The binder covered a patch of thioesterase made of one face of a helix and the strands flanking it. The helix offered acidic residues, small side chains and a tryptophan, while one neighboring strand offered aromatic side chains and a backbone edge open to hydrogen bonding.

Target sequence: MNFYEKKYTVTSTEIDEYKHVNNVVYVKWMQEVSSEHWALLISNIPTPDYVWFVIRHEIDYKKQGALGDEVIIKTWVGETAGIKSIRHFEVRRGEDILVKSQTIFCLLDAKTQKPKRVTKEITNLLLGKK

Starting nanobody sequence: QVQLVESGGGLVQAGGSLRLSCAASGFTSSTYYPAWYRQAPGKQRELVAAINSDNEARYADFVKGRFTISRGNAKNTVYLQMNSLSVEDTAVYYCATFVYTERIMGQFYWGQGTQVTVSS

Modelled complex:
Amino acid sequence: MNFYEKKYTVTSTEIDEYKHVNNVVYVKWMQEVSSEHWALLISNIPTPDYVWFVIRHEIDYKKQGALGDEVIIKTWVGETAGIKSIRHFEVRRGEDILVKSQTIFCLLDAKTQKPKRVTKEITNLLLGKK
Amino acid sequence: QVQLVESGGGLVQAGGSLRLSCAASGFTSSTYYPAWYRQAPGKQRELVAAINSDNEARYADFVKGRFTISRGNAKNTVYLQMNSLSVEDTAVYYCATFVYTERIMGQFYWGQGTQVTVSS
């Protein structure tokens, strides 16, 4: 319940000249699923006065993706404390793990863009709790 | 500076059709996902239709093929064609967009809403 999954079918636009999924495509997918999950979490509440800003992506490329692969990208929120939150990702083709990664986000005030402390309310929202 | 302006709401008889329009402005260089939400009195706001990151339309189960979300030829215009309307579709309809960048996870922007009233 505190995760988000999205299915992708690899098309020719995601393939490099070696006929494997371009590594940059996985970053695009990570950005997409992070944003979609966050959109679901905040869709029924007043617009937050803060934003999550990317500080770091850490990506392990385990196996190659190929044209026509059907993959599932799973994302979930991990440790959240101070001004930061860690989001995890896993790209699978069946039982094969193609990519494991994480993104470190910093919480910023939406108007001033200065760091903002993560409250328990924000942590509960990230985890899908009320 | 993002602004969304809805139009096309009104009173319609059951079984009828209505087309909602949304004009969005104030985007500089962002990926955005247009959507329509609705809220009936005393109920939570609920998704009606959205165009996702794959540029494909997605619909709530209650739509059942009756509504169509589309982008207009004009940049930043989104439509909701609503057919076979019933009294249960009476609500305030909101144009929404979720905007994110490579560095910002994203935030919703909402219009003021347009009333749709379906009479029996």

All structures and binding effects described here came from computation rather than experiment. Numbering runs sequentially along each chain, not by an antibody scheme.

At the start, CDR3 made most of the contacts. Binder R103 and M105 paired their backbones with target V54 and W52, while binder F98, Y100 and F108 lay along the helix. Each candidate was made from the best design so far, called the template, and compared with it. Substitutions were always in the binder.

## Candidate 1: positions 33, 58, 98 and 106

The substitutions were Y to F at position 33, R to E at 58, F to Y at 98 and G to I at 106. Predicted binding was much weaker. Binder F98 had rested against target S35, W38 and A39, and the G106 backbone had hydrogen-bonded to that tryptophan. Extra bulk may have crowded this spot, but the new complex could not be modelled reliably.

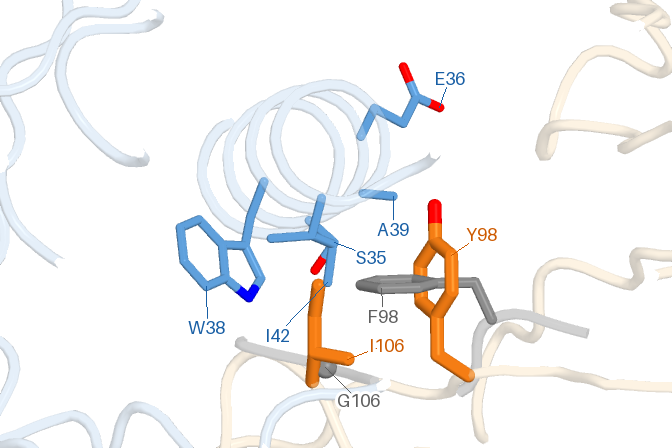
F to Y at 98 and G to I at 106 near target S35, W38 and A39, with old side chains gray, new ones orange and target residues blue. Dashes in these pictures mark polar contacts in a single prediction; the text goes by what most predictions agree on, which may be fewer bonds.

## Candidate 2: positions 53, 102 and 104

With S to Q at position 53, E to N at 102 and I to V at 104, the design ranked lower. Binder S53 had hydrogen-bonded to target K6 and E36, and binder I104 had touched target V51 and F53. The new placement was too uncertain to reveal a cause.

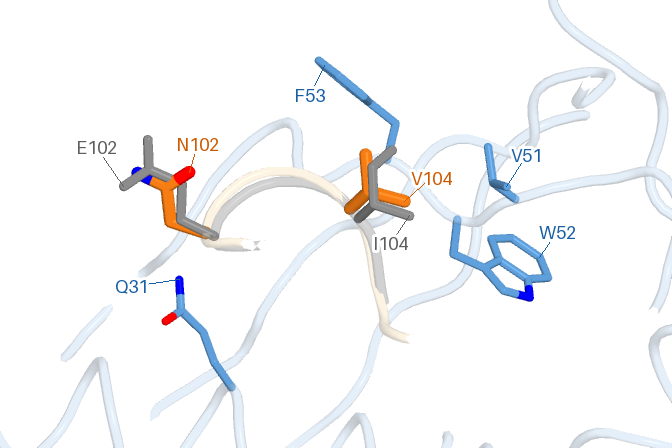
I to V at 104 and E to N at 102, near target Q31, V51 and F53.

## Candidate 3: positions 98, 103 and 104

Combining F to M at position 98, R to G at 103 and I to W at 104 left predicted binding about the same, and the template was retained. Glycine preserved the backbone pairing with target V54, which needs no side chain. Tryptophan reached further, to target L108 and Q113, but the binder shifted and lost hydrogen bonds to target S35, W38 and S43. Gains and losses may have cancelled.

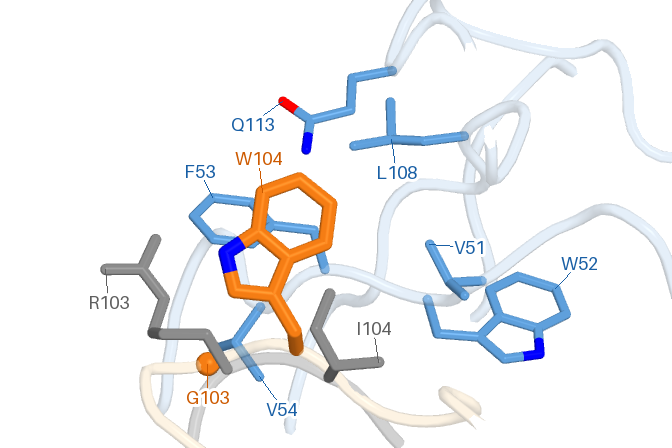
I to W at 104 and R to G at 103, beside target F53, V54, L108 and Q113.

## Candidate 4: positions 33, 58 and 100

Next came Y to F at position 33, R to Y at 58 and Y to F at 100. This candidate was predicted to bind more tightly and became the template.

The binder settled differently on the helix. F33 lay against target E36, A39 and L40, where tyrosine had only grazed target E32. Y58, replacing an arginine with no stable partner, touched target L40 and hydrogen-bonded to target Y4. Without its hydroxyl, the ring at 100 traded target E32 and S35 for S34, V54 and F105. Better nonpolar burial plausibly outweighed the hydrogen bonds lost elsewhere, though no single substitution could be credited.

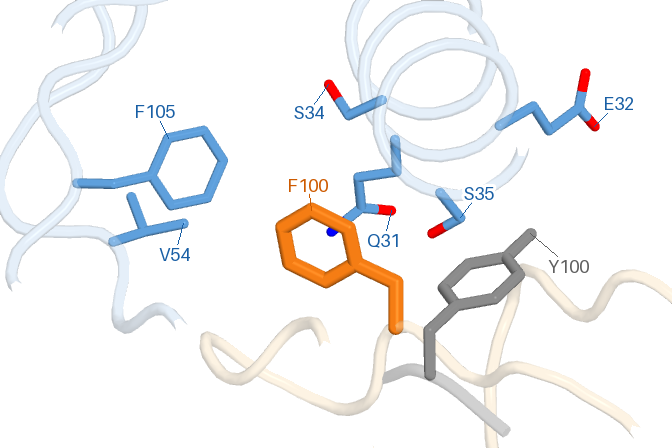
Y to F at 100, among target Q31, S34, V54 and F105.

## Candidate 5: positions 52, 100 and 105

Together, N to I at position 52, F to Y at 100 and M to I at 105 were computed to be strongly unfavorable. I52 could not keep asparagine's hydrogen bond to target Y4. The restored tyrosine left target V54 and F105 for more polar neighbors. I105 kept its backbone bond to target W52 but no longer packed against that residue or target S35, perhaps because branched isoleucine lacks methionine's reach.

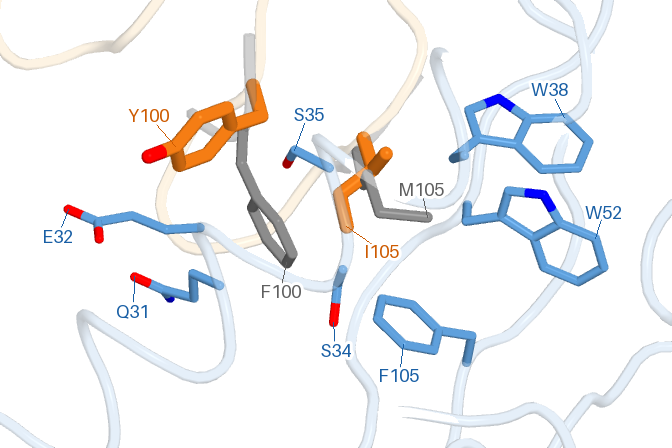
M to I at 105 and F to Y at 100, with target S35, W38, W52 and F105.

## Candidate 6: positions 103 and 106

After R to D at position 103 and G to N at 106, predicted binding was weaker. Aspartate retained the backbone pairing with target V54 but lost arginine's additional hydrogen bond there. Asparagine added hydrogen bonds to target W38 and Y50, while binder F100 lost contact with target V54. New polar contacts may not have repaid the cost of shedding water.

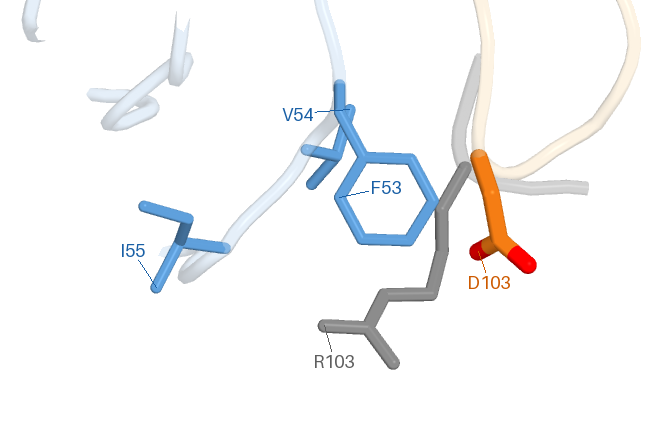
R to D at 103, beside target F53, V54 and I55.

## Candidate 7: positions 31, 33, 58 and 105

This candidate carried T to I at position 31, F to Y at 33, Y to K at 58 and M to I at 105. It ranked far lower. Lysine gave up the tyrosine's contacts with target Y4 and L40, Y33 also left that leucine, and binder N52 lost its hydrogen bond. I105 again failed to pack against target W52, so both sides of the interface appeared to suffer.

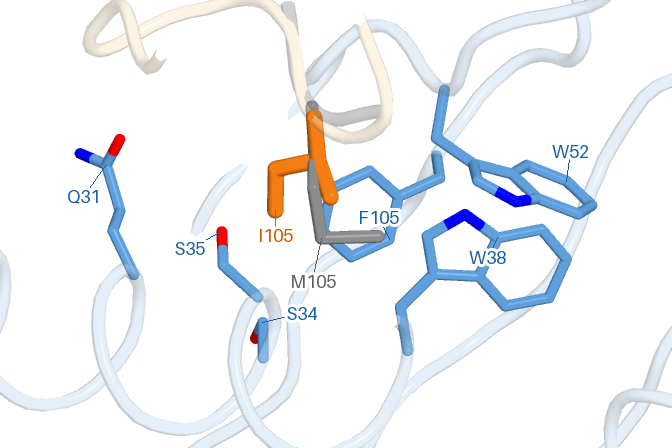
M to I at 105, among target S35, W38, W52 and F105.

## Candidate 8: positions 31, 33, 53 and 58

Substituting T to H at position 31, F to V at 33, S to D at 53 and Y to W at 58 was predicted to be very harmful. The binder moved, and all four positions lost stable contact. Serine had hydrogen-bonded to target K6 and E36; aspartate may have been repelled by that glutamate, and valine may have been too short to reach the helix.

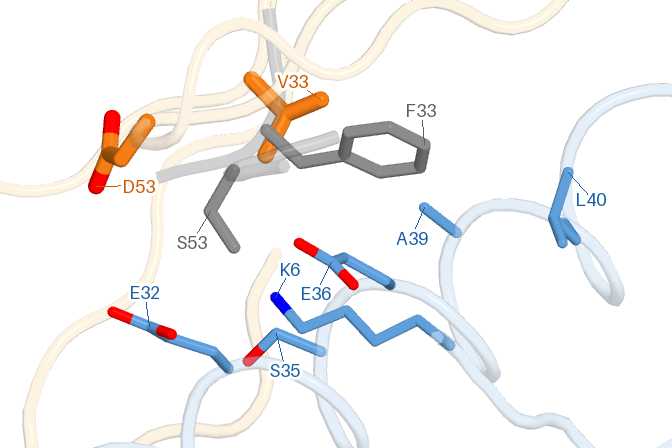
F to V at 33 and S to D at 53, near target K6, E36, A39 and L40.

## Candidate 9: positions 31, 33, 100 and 105

The changes were T to Y at position 31, F to Y at 33, F to L at 100 and M to L at 105. The design was predicted to bind much more weakly. L100 kept only target Q31 among the ring's partners, L105 lost target S34, and Y33 lost target L40. Leucine is hydrophobic too, which suggested that shape and reach mattered.

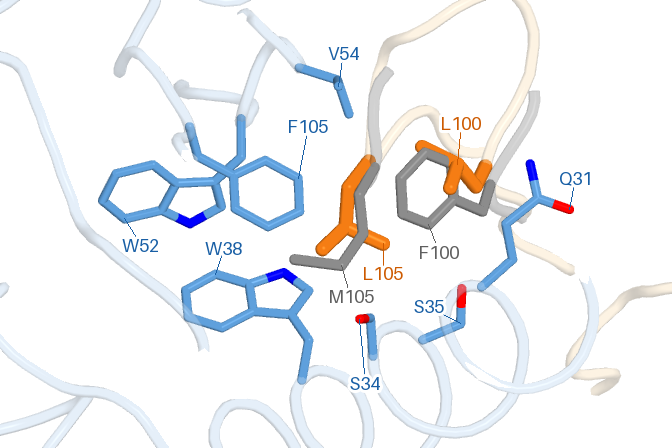
M to L at 105 and F to L at 100, with target Q31, S34, V54 and F105.

## Candidate 10: positions 98 and 101

With F to T at position 98 and T to R at 101, predicted binding was stronger, and both entered the template. Threonine only brushed the helix where phenylalanine had covered target S35, W38 and A39. Position 101 had no lasting partner before or after. Binder E56 gained contact with target K6, but the contacts did not readily explain the improvement.

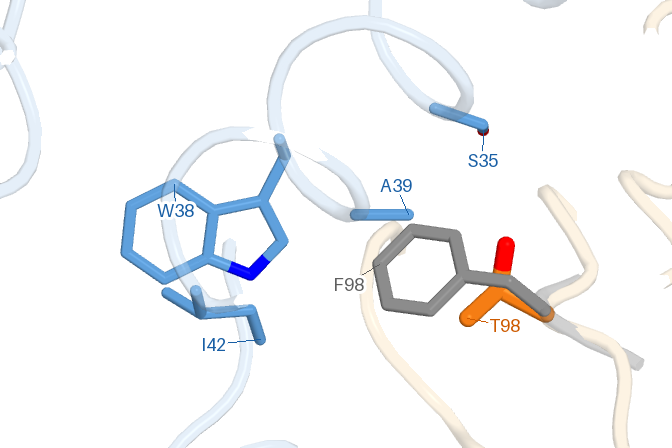
F to T at 98, facing target S35, W38 and A39.

## Candidate 11: positions 33, 52, 58 and 105

Here F to Y at position 33 accompanied N to T at 52, Y to K at 58 and M to G at 105. The combination ranked far lower and yielded no dependable structure. Methionine had nestled among target W38, W52 and F105, so glycine probably left that space empty. Both binder residues that had hydrogen-bonded to target Y4 were also replaced.

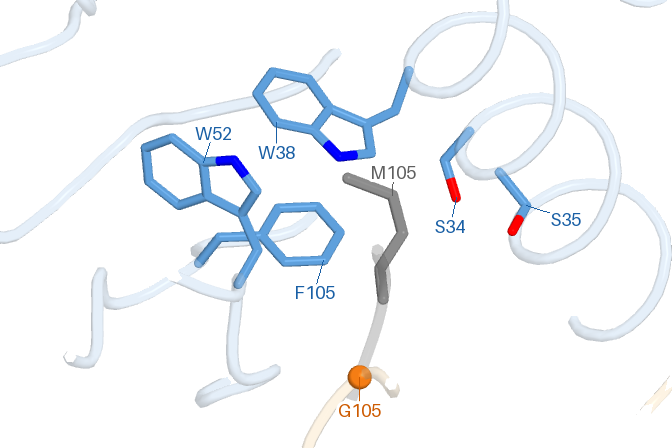
M to G at 105, among target W38, W52 and F105.

## Candidate 12: positions 52, 98 and 99

The set of N to D at position 52, T to M at 98 and V to T at 99 was computed to be unfavorable. Methionine restored packing against target S35, W38 and A39, and position 99 stayed out of steady contact. Aspartate kept the hydrogen bond to target Y4 but put a negative charge beside target E36, making repulsion a plausible cause.

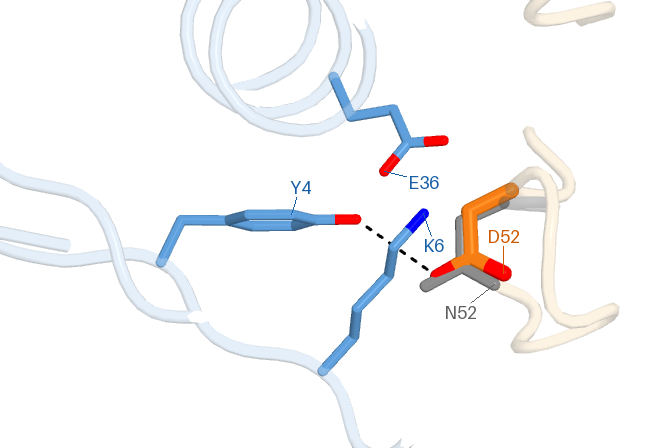
N to D at 52, near target Y4, K6 and E36.

## Candidate 13: positions 33, 98, 99 and 104

This time T to M at position 98 and V to T at 99 came with F to M at 33 and I to V at 104. The design ranked higher and became the template.

M33 kept the ring's contacts with target E36, A39 and L40, V104 still touched target V51 and F53, and M98 covered the helix. Binder Y32 and S53 gained packing against target S35 and E32, respectively. The two substitutions shared with candidate 12 were thus compatible with a gain, adding to the suspicion of D52 without proving it responsible.

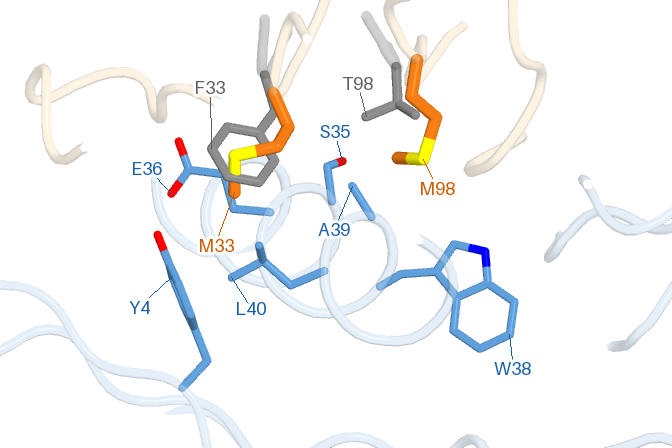
F to M at 33 and T to M at 98, along target S35, E36, W38, A39 and L40.

## Candidate 14: positions 54 and 108

The pair D to F at position 54 and F to I at 108 was predicted to be harmless but offered no gain, and was not kept. F54 exchanged a salt bridge with target K6 for added packing against target Y8 and I73, and removed a negative charge near target E32. These effects may have balanced. I108 retained target I42 and T47 as partners.

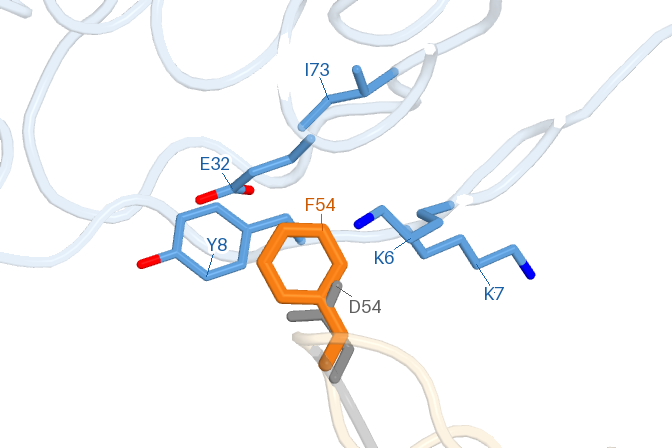
D to F at 54, near target K6, Y8, E32 and I73.

## Candidate 15: positions 32, 33 and 52

Following Y to L at position 32, M to F at 33 and N to T at 52, predicted binding was weaker. Leucine lost the tyrosine's contacts with target E32 and S35, and threonine lost the hydrogen bond to target Y4. F33 touched the same residues as methionine, so the visible losses lay at the other two positions.

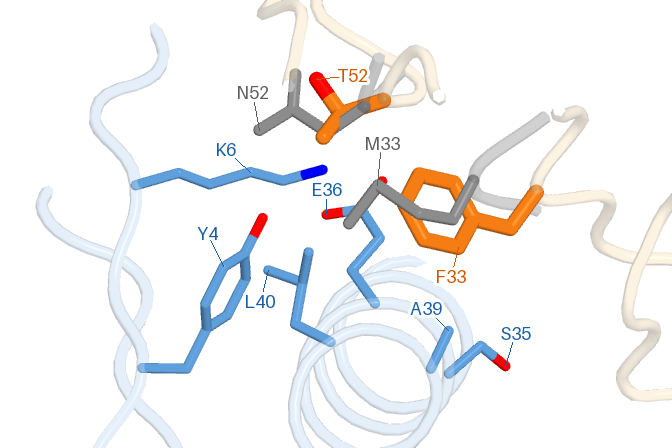
M to F at 33 and N to T at 52, with target Y4, E36, A39 and L40.

## Candidate 16: positions 56, 100, 106 and 107

A design with E to Q at position 56, F to L at 100, G to F at 106 and Q to V at 107 was predicted to bind far more weakly. Leucine again fell short of target V54 and F105. F106 pressed against target S34, S35, W38 and W52, apparently competing with binder M105, whose contacts moved toward target Q31 and V54.

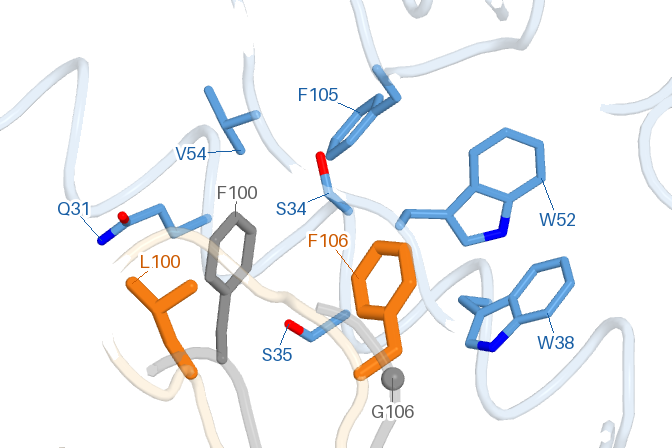
G to F at 106 and F to L at 100, among target S34, W38, W52 and V54.

## Candidate 17: positions 32, 58 and 100

Introducing Y to P at position 32, Y to K at 58 and F to Y at 100 was computed to be highly unfavorable. Binder positions 32 and 53 both lost contact with target E32. Yet K58 still touched target L40, and Y100 kept phenylalanine's partners. Proline may have strained CDR1, or burying the hydroxyl may have been costly; the contacts alone did not explain so large a drop.

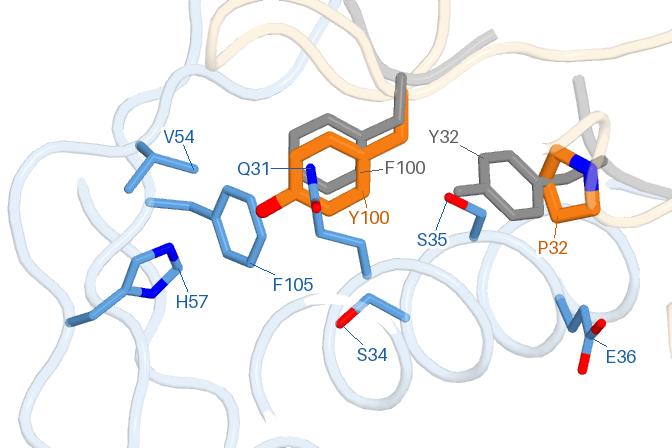
F to Y at 100 and Y to P at 32, near target Q31, S35, V54 and F105.

## The resulting design

Candidate 13 was the best overall, ranking far above the start with a confidently predicted interface. It carried Y58 and F100 from candidate 4, R101 from candidate 10, and its own M33, M98, T99 and V104.

Final sequence: QVQLVESGGGLVQAGGSLRLSCAASGFTSSTYMPAWYRQAPGKQRELVAAINSDNEAYYADFVKGRFTISRGNAKNTVYLQMNSLSVEDTAVYYCATMTFRERVMGQFYWGQGTQVTVSS

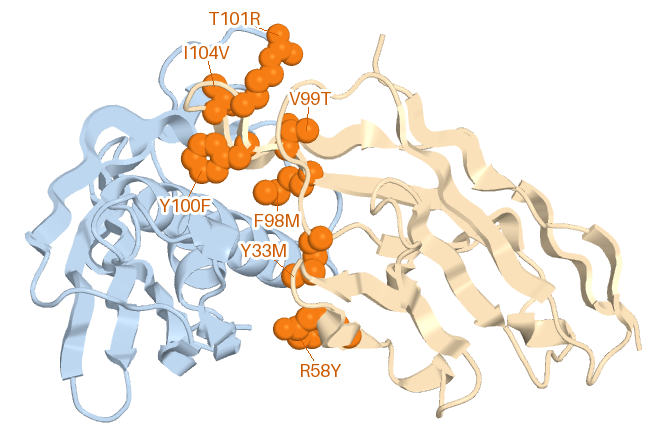
The whole final complex, with the target pale blue, the binder pale orange and side chains differing from the start as orange spheres.

The predictions favored a binder whose CDR3 backbone, at 103 and 105, paired with target V54 and W52, with well-fitted nonpolar side chains alongside. These were a flexible methionine at 105, against target W38, W52 and F105, and phenylalanine at 100, reaching target V54 and F105. Along the helix, they favored methionine or phenylalanine at binder position 33 and tyrosines at 32 and 58. Near target Y4, K6 and E36, they favored neutral hydrogen-bonding residues: asparagine at 52 and serine at 53. Binder positions 54, 98, 104 and 108 appeared more tolerant.

Because substitutions came in groups, these preferences remained inferences. On that basis, the predictions argued against acidic residues at binder positions 52 and 53, lysine at 58, tyrosine at 33, tyrosine or leucine at 100, branched side chains or glycine at 105, and anything larger than glycine at 106.